# Fitting a nanobody to a helix of an MqsR family toxin

How can a binder grip a helix whose few nonpolar side chains lie among charged ones? Covering the nonpolar surface is favorable, but any charge stripped of its water needs a new partner. This is the problem posed by the type II toxin-antitoxin system MqsR family toxin from Megamonas hypermegale.

Target sequence: MSSIDDIEEFLCKVRVLIANNKFRFLKKRKKNMISLALLGLTPEDIPEIIAELRYENYSSGPEDDRDREDKNCIWVFGYQYEEYEIYIKLKITTEELLNISFHIAEYPMKYPHKN

Starting nanobody: EVQLVESGGGLVQAGDSLRLSCTASGRTDNIVLMAWFRQAPGKEREFVSVIIWRDDFADYADSVRGRFSISADSAKNTVYLQMNSLKPEDTAVYYCAVERPGVVLRVNEVVGYLHWGQGTQVTVSS

The predicted pose of the binder on its target:
């Protein structure tokens, strides 16, 4: 579990990458695109939502990316959008912000620093 | 309560280099984000570069990418902007700005920064 300071520093990096158009969203993940359609959103809406994340939205990370053997790079956030809770998974690679997951949460998420 | 002092500006010729410094003093313990902006005569202040203070994580406006380099010395509370291959269009007053985490959501925009230096003039003649 990361401290508030660590989460806020990560989110600063996220915002820098978004501001400089260094953002990539995994459109190939069907759950992502199905959720966007249900939410009435498009991929172009996502960067502004991610830029609004705060430490209260933190759920877990950093964790290893088991698929790539990358250490301590996966971060998970939850975001309330209308009546839905959105599960957001992020990874910072060498030069970009990768949004791996952006979909309606299948179960209630936990927020270690909320309140 | 945070004071910022820029230095290193001057008059140079196109193709020359300059190195700007910005030193922070006062309540600096929560500073995470340090940025350079510039304002040419008759124009609005525009983003130049940003660094996350305790990290090598930095980025640049497209107009300066590859020519300018930002770095930090957190032990001295100082950020540097190395400006190479200067052009007349780089002529401006250069301002340093800082902010705490979570205050600035759009790091390349002026609106979120509350702590600014006095500016240092850079003039590039052809």
């Amino acid at each position: 579990m990361s401290s508030i300071d660590d989460i806020e520093e990560f989110l600063c990096k996220v915002r820098v990458l978004i501001a400089n158009n260094k953002f990539r969203f995994l459109k190939k993940r069907k759950k992502n695109m199905i959720s966007l359609a249900l939410l009435g959103l498009t991929p172009e809406d996502i960067p502004e939502i991610i830029a609004e994340l705060r430490y209260e939205n933190y759920s877990s990370g950093p964790e290893d990316d088991r698929d790539r053997e990358d250490k301590n790079c996966i971060w998970v956030f939850g975001y309330q959008y209308e009546e839905y809770e959105i599960y957001i998974k992020l990874k910072i690679t060498t030069e970009e912000l990768l949004n791996i997951s952006f979909h309606i949460a299948e179960y209630p998420m936990k927020y270690p620093h909320k309140n | 309560e945070v004071q910022l002092v820029e230095s290193g500006g001057g008059l140079v010729q196109a193709g020359d280099s300059l190195r700007l410094s910005c030193t922070a003093s006062g309540r600096t313990d929560n500073i995470v984000l340090m940025a350079w902006f510039r304002q040419a005569p008759g124009k609005e202040r525009e983003f130049v570069s940003v660094i996350i203070w305790r990290d090598d994580f930095a980025d640049y406006a497209d107009s300066v990418r590859g020519r300018f380099s930002i770095s930090a010395d957190s032990a001295k509370n100082t950020v540097y902007l190395q400006m190479n291959s200067l052009k007349p269009e780089d002529t401006a007053v250069y301002y340093c700005a800082v902010e705490r985490p979570g205050v600035v959501l759009r790091v390349n925009e002026v609106v979120g920064y509350l702590h600014w230096g006095q500016g240092t003039q850079v003039t590039v003649s052809s």

Every structure and binding outcome here is computed, not measured. Numbering runs sequentially along each chain rather than by an antibody scheme.

Of the nanobody's three binding loops, CDR2 initially covers target Cys12, Lys13, Val16, Leu17 and Asn20, while CDR3 reaches target Glu8, Arg15 and Arg54. Each design adds mutations to the working design, the best binder so far.

## The CDR2 and CDR3 edges

Q: What is the impact on binding of aspartate 59 to asparagine, valine 104 to tyrosine and leucine 105 to valine?

A: Predicted binding strength decreases. In the starting binder, Asp59 hydrogen-bonds to target Asn20 and forms a salt bridge with target Lys22, while Leu105 rests against target Arg15. Losing the charge may matter, but the variant cannot be placed reliably on the target.

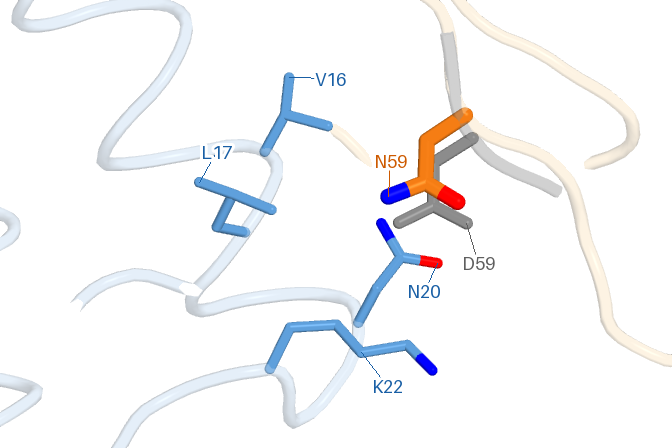
Aspartate 59 to asparagine, with the old side chain gray, the new one orange, and target Val16, Asn20 and Lys22 blue. Only one of the repeated predictions is pictured each time, with dashes for its possible hydrogen bonds; the text follows the consensus of the predictions, so the two can differ.

Q: Are asparagine 30 to serine, aspartate 55 to serine, glutamate 99 to glutamine and proline 101 to tyrosine worth making?

A: Probably not; binding is predicted to fall sharply. Beforehand, binder Asp55 pairs with target Lys13, Pro101 lies against target Glu8, and the other two make no consistent contact. No dependable complex emerges to explain the loss.

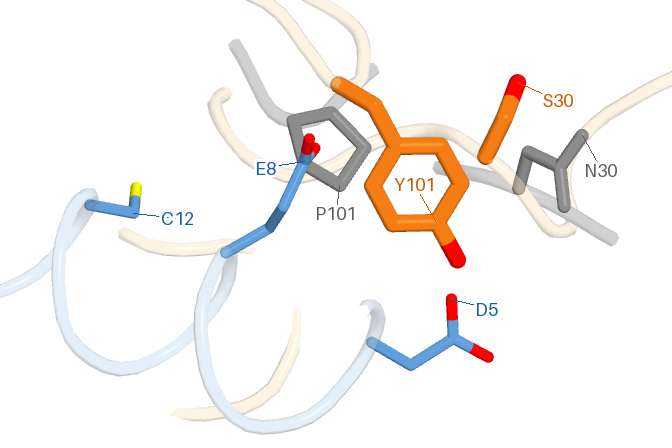
Proline 101 to tyrosine and asparagine 30 to serine, with target Asp5, Glu8 and Cys12.

Q: With aspartate 59 to glutamate, leucine 105 to alanine and arginine 106 to methionine, does the binder retain less modelled affinity?

A: Yes, it is predicted to retain far less. Methionine cannot keep binder Arg106's salt bridge to target Glu48, alanine offers target Arg15 less surface, and glutamate lengthens the acid facing target Lys22. Any could contribute, since the new arrangement is uncertain.

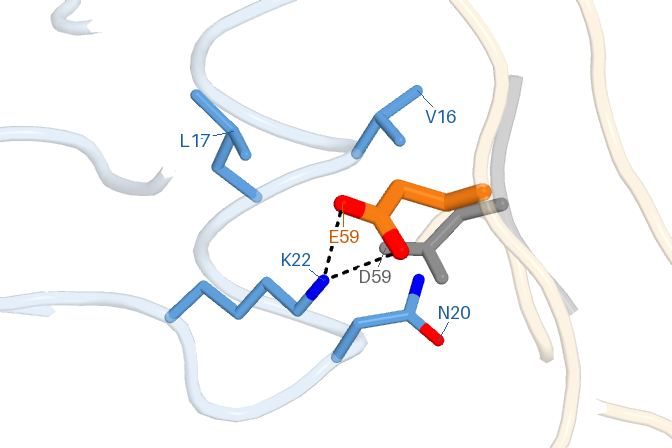
Aspartate 59 to glutamate, with target Val16, Asn20 and Lys22.

## Along the target helix

Q: Say we engineer in valine 32 to leucine and isoleucine 52 to valine. Gain, loss or no real change?

A: A predicted gain, and this becomes the working design. In CDR1, Val32 only grazes target Cys12, whereas Leu32 packs against target Glu8 and Cys12. Binder Val52 keeps its predecessor's contacts with target Cys12 and Lys13 and adds Glu9, and binder Leu33 now meets that cysteine too. Lengthening one side chain while shortening another may seat the helix more snugly.

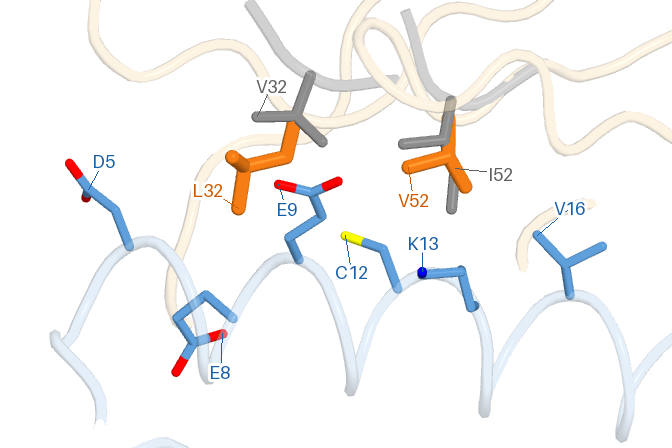
Isoleucine 52 to valine and valine 32 to leucine, with target Glu8, Glu9, Cys12 and Lys13.

Q: Do aspartate 55 to serine, phenylalanine 57 to leucine and proline 101 to tyrosine weaken or strengthen binding?

A: They strengthen predicted binding, and all are carried forward. Binder Ser55 gives up the salt bridge to target Lys13 but removes a negative charge near target Glu9, possibly a useful trade. Leu57 covers target Lys13, Val16 and Leu17 as phenylalanine does, and Tyr101 brushes target Glu8. The same serine and tyrosine appear in an earlier losing design, so context seems to matter.

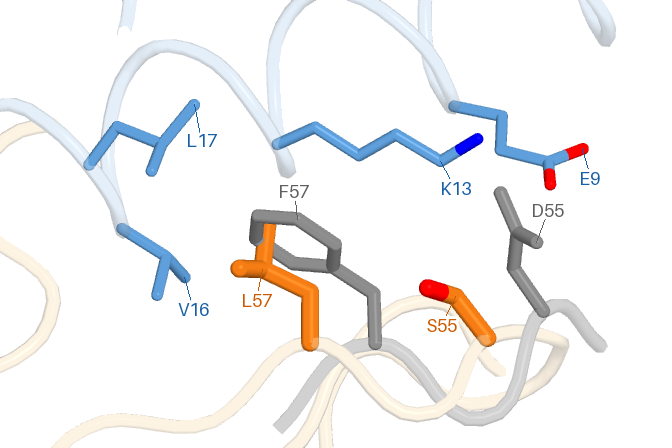
Phenylalanine 57 to leucine and aspartate 55 to serine, with target Glu9, Lys13, Val16 and Leu17.

Q: How is binding affected by leucine 33 to isoleucine, leucine 57 to tyrosine, tyrosine 101 to tryptophan and glycine 102 to leucine?

A: Computed binding strength decreases greatly. Binder Leu57 occupies a largely nonpolar patch, and the Gly102 backbone hydrogen-bonds to target Arg54. Bulkier residues might crowd either spot, though there is no trustworthy structure to check.

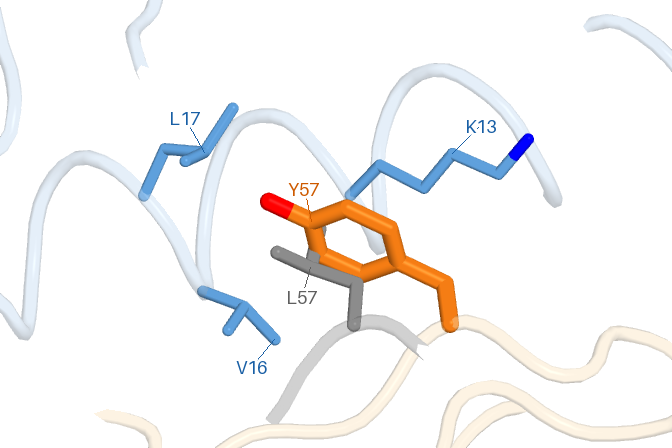
Leucine 57 to tyrosine, with target Lys13, Val16 and Leu17.

Q: Is it worth trying leucine 33 to valine with arginine 54 to glycine?

A: Probably not; a steep fall in binding is predicted. Binder Leu33 sits against target Cys12, and binder Arg54 skims target Glu9. Glycine removes a positive charge near that acid and may loosen CDR2, but the variant's placement is unresolved.

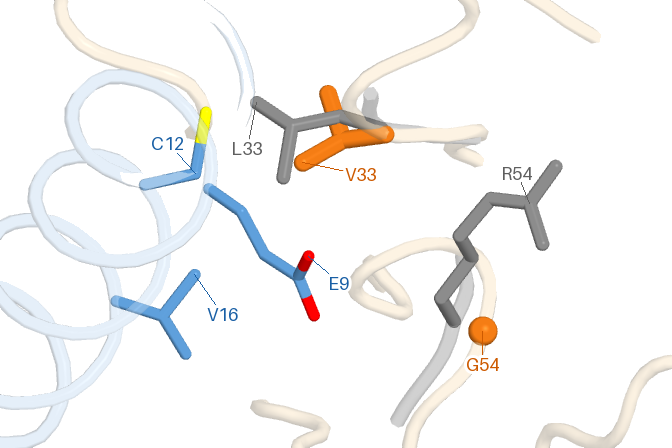
Leucine 33 to valine and arginine 54 to glycine, overlaid on the earlier design's pose, with target Glu9, Cys12 and Val16.

Q: Does a design with leucine 33 to isoleucine and aspartate 59 to valine hold less predicted affinity than the working design?

A: Yes, much less is expected. Binder Ile33 still meets target Cys12, and Val59 touches target Val16 as well as aspartate's neighbor, target Asn20. These contacts do not explain the loss.

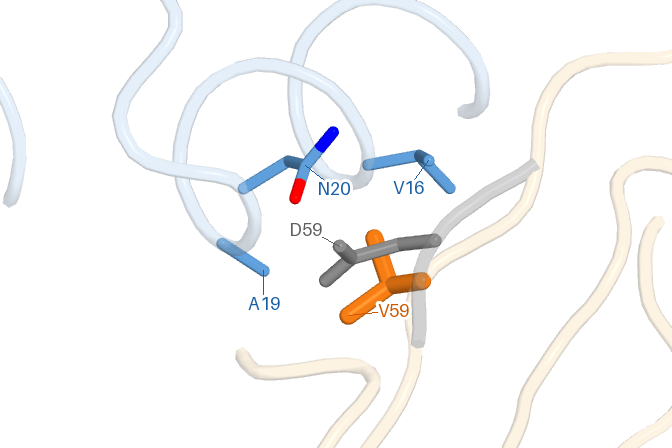
Aspartate 59 to valine, with target Val16, Ala19 and Asn20.

## CDR3 and its neighbors

Q: Suppose we introduce arginine 54 to histidine and valine 103 to glutamine. Gain, loss or neither?

A: A predicted loss. Binder His54 lacks arginine's light contact with target Glu9, while Gln103, like valine, only grazes target Arg54. Reduced attraction to the acid is a plausible cause, though it is not tested alone.

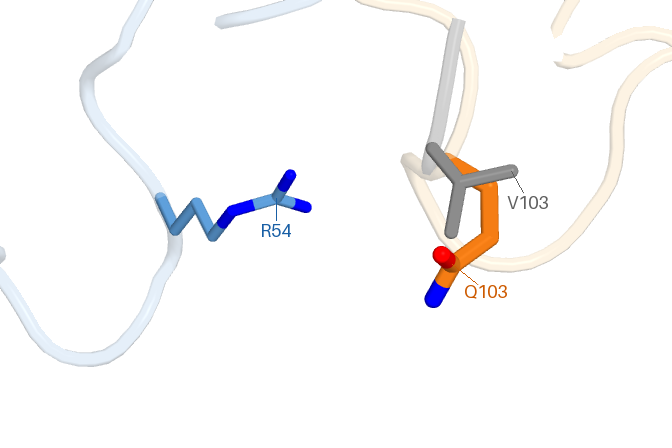
Valine 103 to glutamine, with target Arg54.

Q: Is binding weakened or strengthened by valine 104 to tyrosine and leucine 105 to glycine?

A: It is predicted to strengthen, and both join the working design. Binder Val104 hardly reaches target Arg15, but Tyr104 lies against target Glu8 and Arg54, hydrogen-bonding to that glutamate and to the backbone of target Tyr55. Gly105 trades leucine's packing, by now on target Glu52, for a backbone hydrogen bond to target Arg15. Binder Gly102 lets go of target Arg54.

Tyr104 also appears in the first, losing design, beside Val105. Glycine may give the loop freedom to seat the ring, although those designs differ elsewhere too.

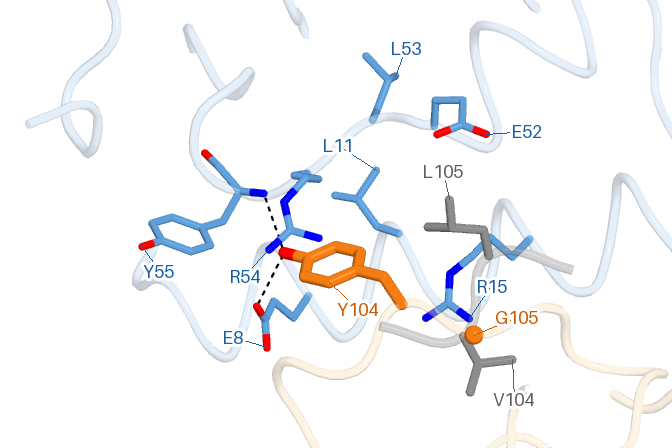
Valine 104 to tyrosine and leucine 105 to glycine, with target Glu8, Arg15, Glu52, Arg54 and Tyr55.

Q: What is the effect of leucine 32 to isoleucine, tyrosine 101 to aspartate, glycine 102 to serine and tyrosine 104 to arginine?

A: Modelled binding strength drops steeply. Binder Ile32 preserves leucine's contacts, but Asp101 replaces ring packing with a like charge beside target Glu8. Ser102 loses the backbone hydrogen bond glycine now makes to that acid, and Arg104 merely brushes target Ala51. Dismantling the contacts around target Glu8 probably accounts for much of the loss.

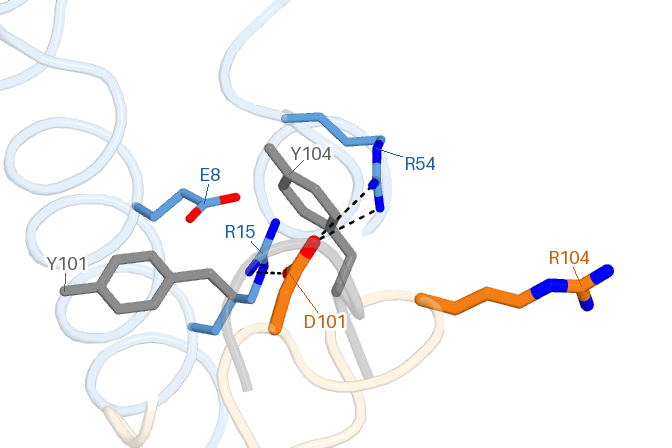
Tyrosine 104 to arginine and tyrosine 101 to aspartate, the old binder overlaid on the new pose, with target Glu8, Arg15 and Arg54.

Q: Would tyrosine 101 to histidine and tyrosine 104 to leucine be worthwhile?

A: Probably not; much weaker binding is expected. Binder His101 hydrogen-bonds to target Asp5, and Leu104 gains packing and a backbone hydrogen bond with target Arg15. Neither keeps its hold on target Glu8, and the link to target Tyr55 disappears. The new contacts apparently fail to compensate.

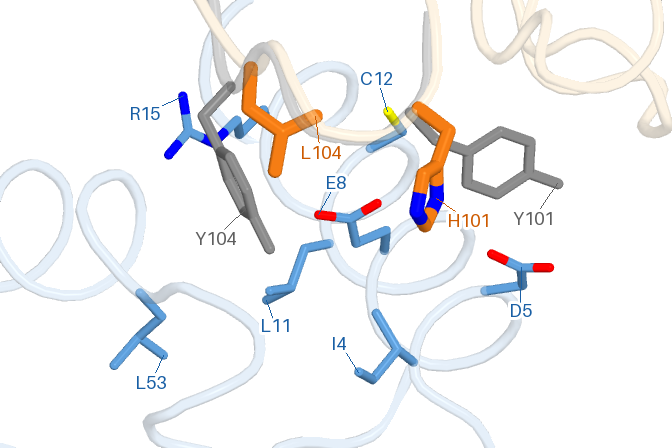
Tyrosine 104 to leucine and tyrosine 101 to histidine, with target Asp5, Glu8 and Arg15.

Q: Is less computed affinity retained after valine 52 to asparagine, arginine 54 to histidine and valine 107 to methionine?

A: Yes, far less is predicted. Binder Val52 and Val107 both contact target Val16, and binder Arg54 now forms a salt bridge with target Glu9. The mutations may disturb both the nonpolar packing and the charge pair, but no reliable complex confirms this.

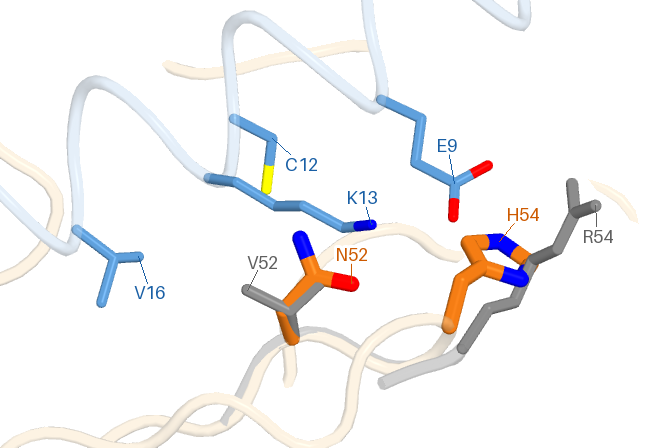
Valine 52 to asparagine and arginine 54 to histidine, overlaid on the earlier design's pose, with target Glu9, Cys12, Lys13 and Val16.

Q: Say we make glycine 102 to tyrosine and tyrosine 104 to asparagine. Gain, loss or no change?

A: A large predicted loss. The binding geometry is uncertain, but asparagine is probably too short to span target Glu8 and Tyr55 as binder Tyr104 does. A ring at binder position 102 might also distort the backbone that bonds to target Glu8.

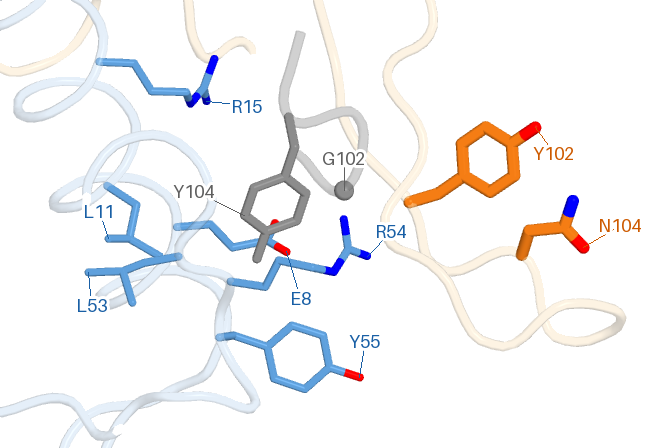
Tyrosine 104 to asparagine and glycine 102 to tyrosine, overlaid on the earlier design's pose, with target Glu8, Arg54 and Tyr55.

Q: Do leucine 32 to isoleucine, tyrosine 101 to phenylalanine and tyrosine 104 to lysine weaken or strengthen binding?

A: They greatly weaken predicted binding. All three original residues press against target Glu8. Lysine offers an opposite charge but may be a poor substitute for a rigid ring tipped with a hydroxyl. Without a settled structure, the cause stays open.

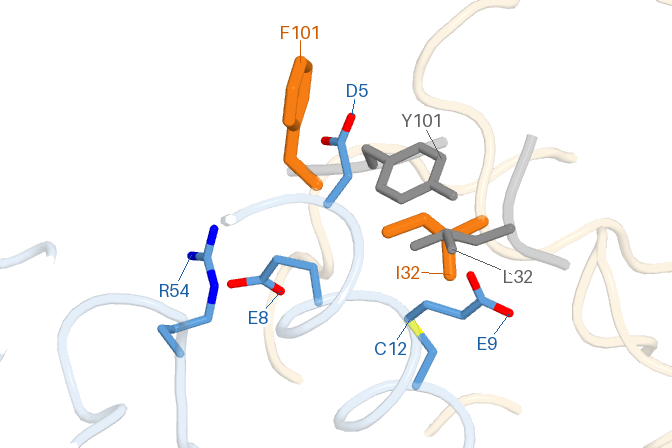
Tyrosine 101 to phenylalanine and leucine 32 to isoleucine, with target Asp5, Glu8, Glu9 and Cys12.

Q: What impact do glycine 102 to serine, tyrosine 104 to tryptophan and asparagine 108 to leucine have?

A: Predicted binding strength decreases sharply. Binder Asn108 only skims target Ala19, whereas Gly102 and Tyr104 hydrogen-bond to target Glu8. Tryptophan is larger and lacks the hydroxyl, so aromatic character alone may not suffice, though this variant yields no clear pose.

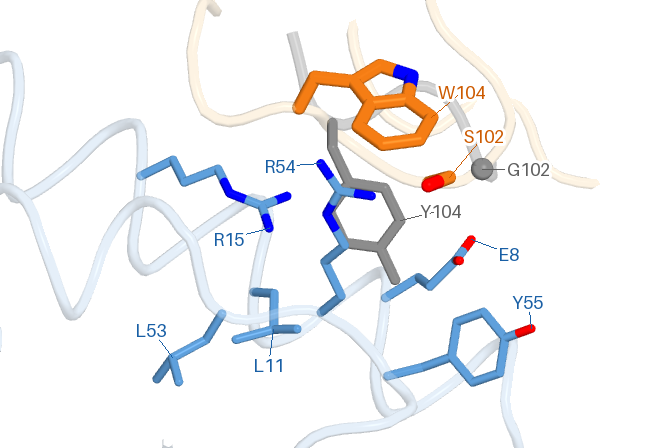
Tyrosine 104 to tryptophan and glycine 102 to serine, with target Glu8, Arg54 and Tyr55.

## Around target Cys12, Arg15 and Asn20

Q: Is aspartate 59 to valine with glutamate 99 to arginine worth a try?

A: Probably not; binding is predicted to fall a long way. Binder Glu99 by now forms a salt bridge with target Arg15. Arg99 loses it, and binder Gly105's hydrogen bond to that target arginine also goes. Val59 stays against target Asn20 and adds Ala19, apparently too little in return.

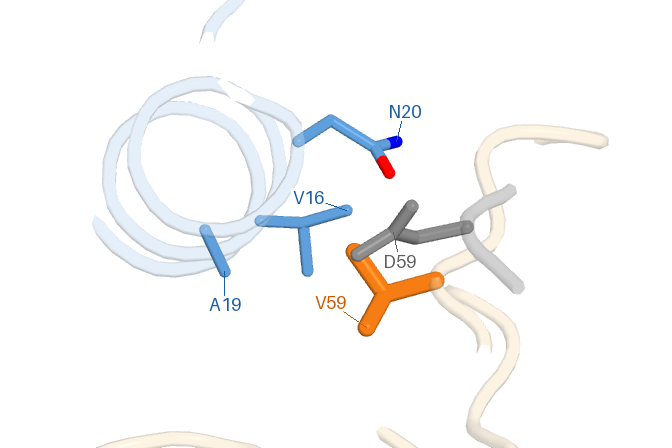
Aspartate 59 to valine, with target Val16, Ala19 and Asn20.

Q: Do asparagine 30 to serine, leucine 33 to alanine, alanine 58 to serine and valine 103 to glutamate leave less predicted affinity?

A: No, the design is predicted to hold more, and all four are kept. Binder Ala33 only grazes target Cys12, Ser58 loses alanine's faint contacts, and positions 30 and 103 remain without steady partners. Binder Val50 takes over from Val52 against target Val16. The contacts offer no clear reason for the gain.

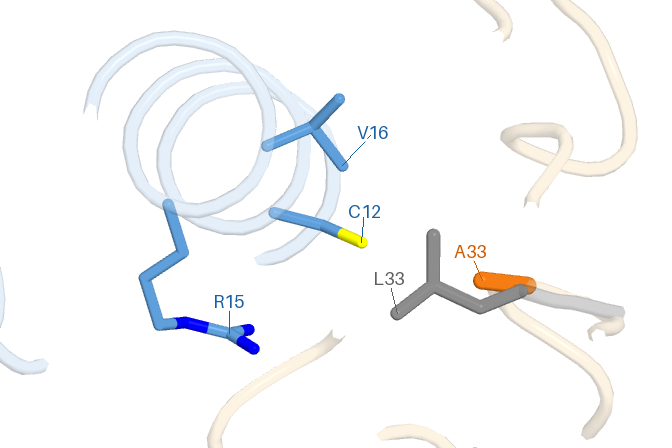
Leucine 33 to alanine, with target Cys12, Arg15 and Val16.

## The whole interface

This last design is the best overall, with a confidently modelled interface and predicted binding far better than at the start.

Final nanobody: EVQLVESGGGLVQAGDSLRLSCTASGRTDSILAMAWFRQAPGKEREFVSVIVWRSDLSDYADSVRGRFSISADSAKNTVYLQMNSLKPEDTAVYYCAVERYGEYGRVNEVVGYLHWGQGTQVTVSS

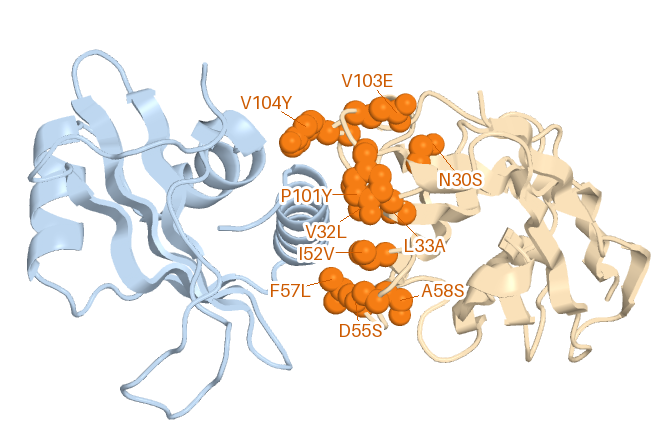
The final complex, with the target pale blue, the binder pale orange and side chains that differ from the start as orange spheres.

Along the helix, the predictions favor aliphatic side chains: binder Leu32 over target Glu8, Glu9 and Cys12, and binder Val50, Val52, Leu57 and Val107 around target Lys13 and Val16. They also favor keeping the polar partners, namely binder Arg54 for target Glu9, binder Glu99 for target Arg15 and binder Asp59 for target Asn20.

In CDR3, they favor Tyr101 against target Asp5 and Glu8, Tyr104 bridging target Glu8 and the Tyr55 backbone, and glycines at 102 and 105 that hydrogen-bond through their own backbones.

They disfavor designs that replace Tyr104 once it is seated, add a side chain to Gly102, place an acid beside target Glu8 or remove those polar partners. Because every design changes several residues, these preferences are firmer for the combinations than for any single mutation.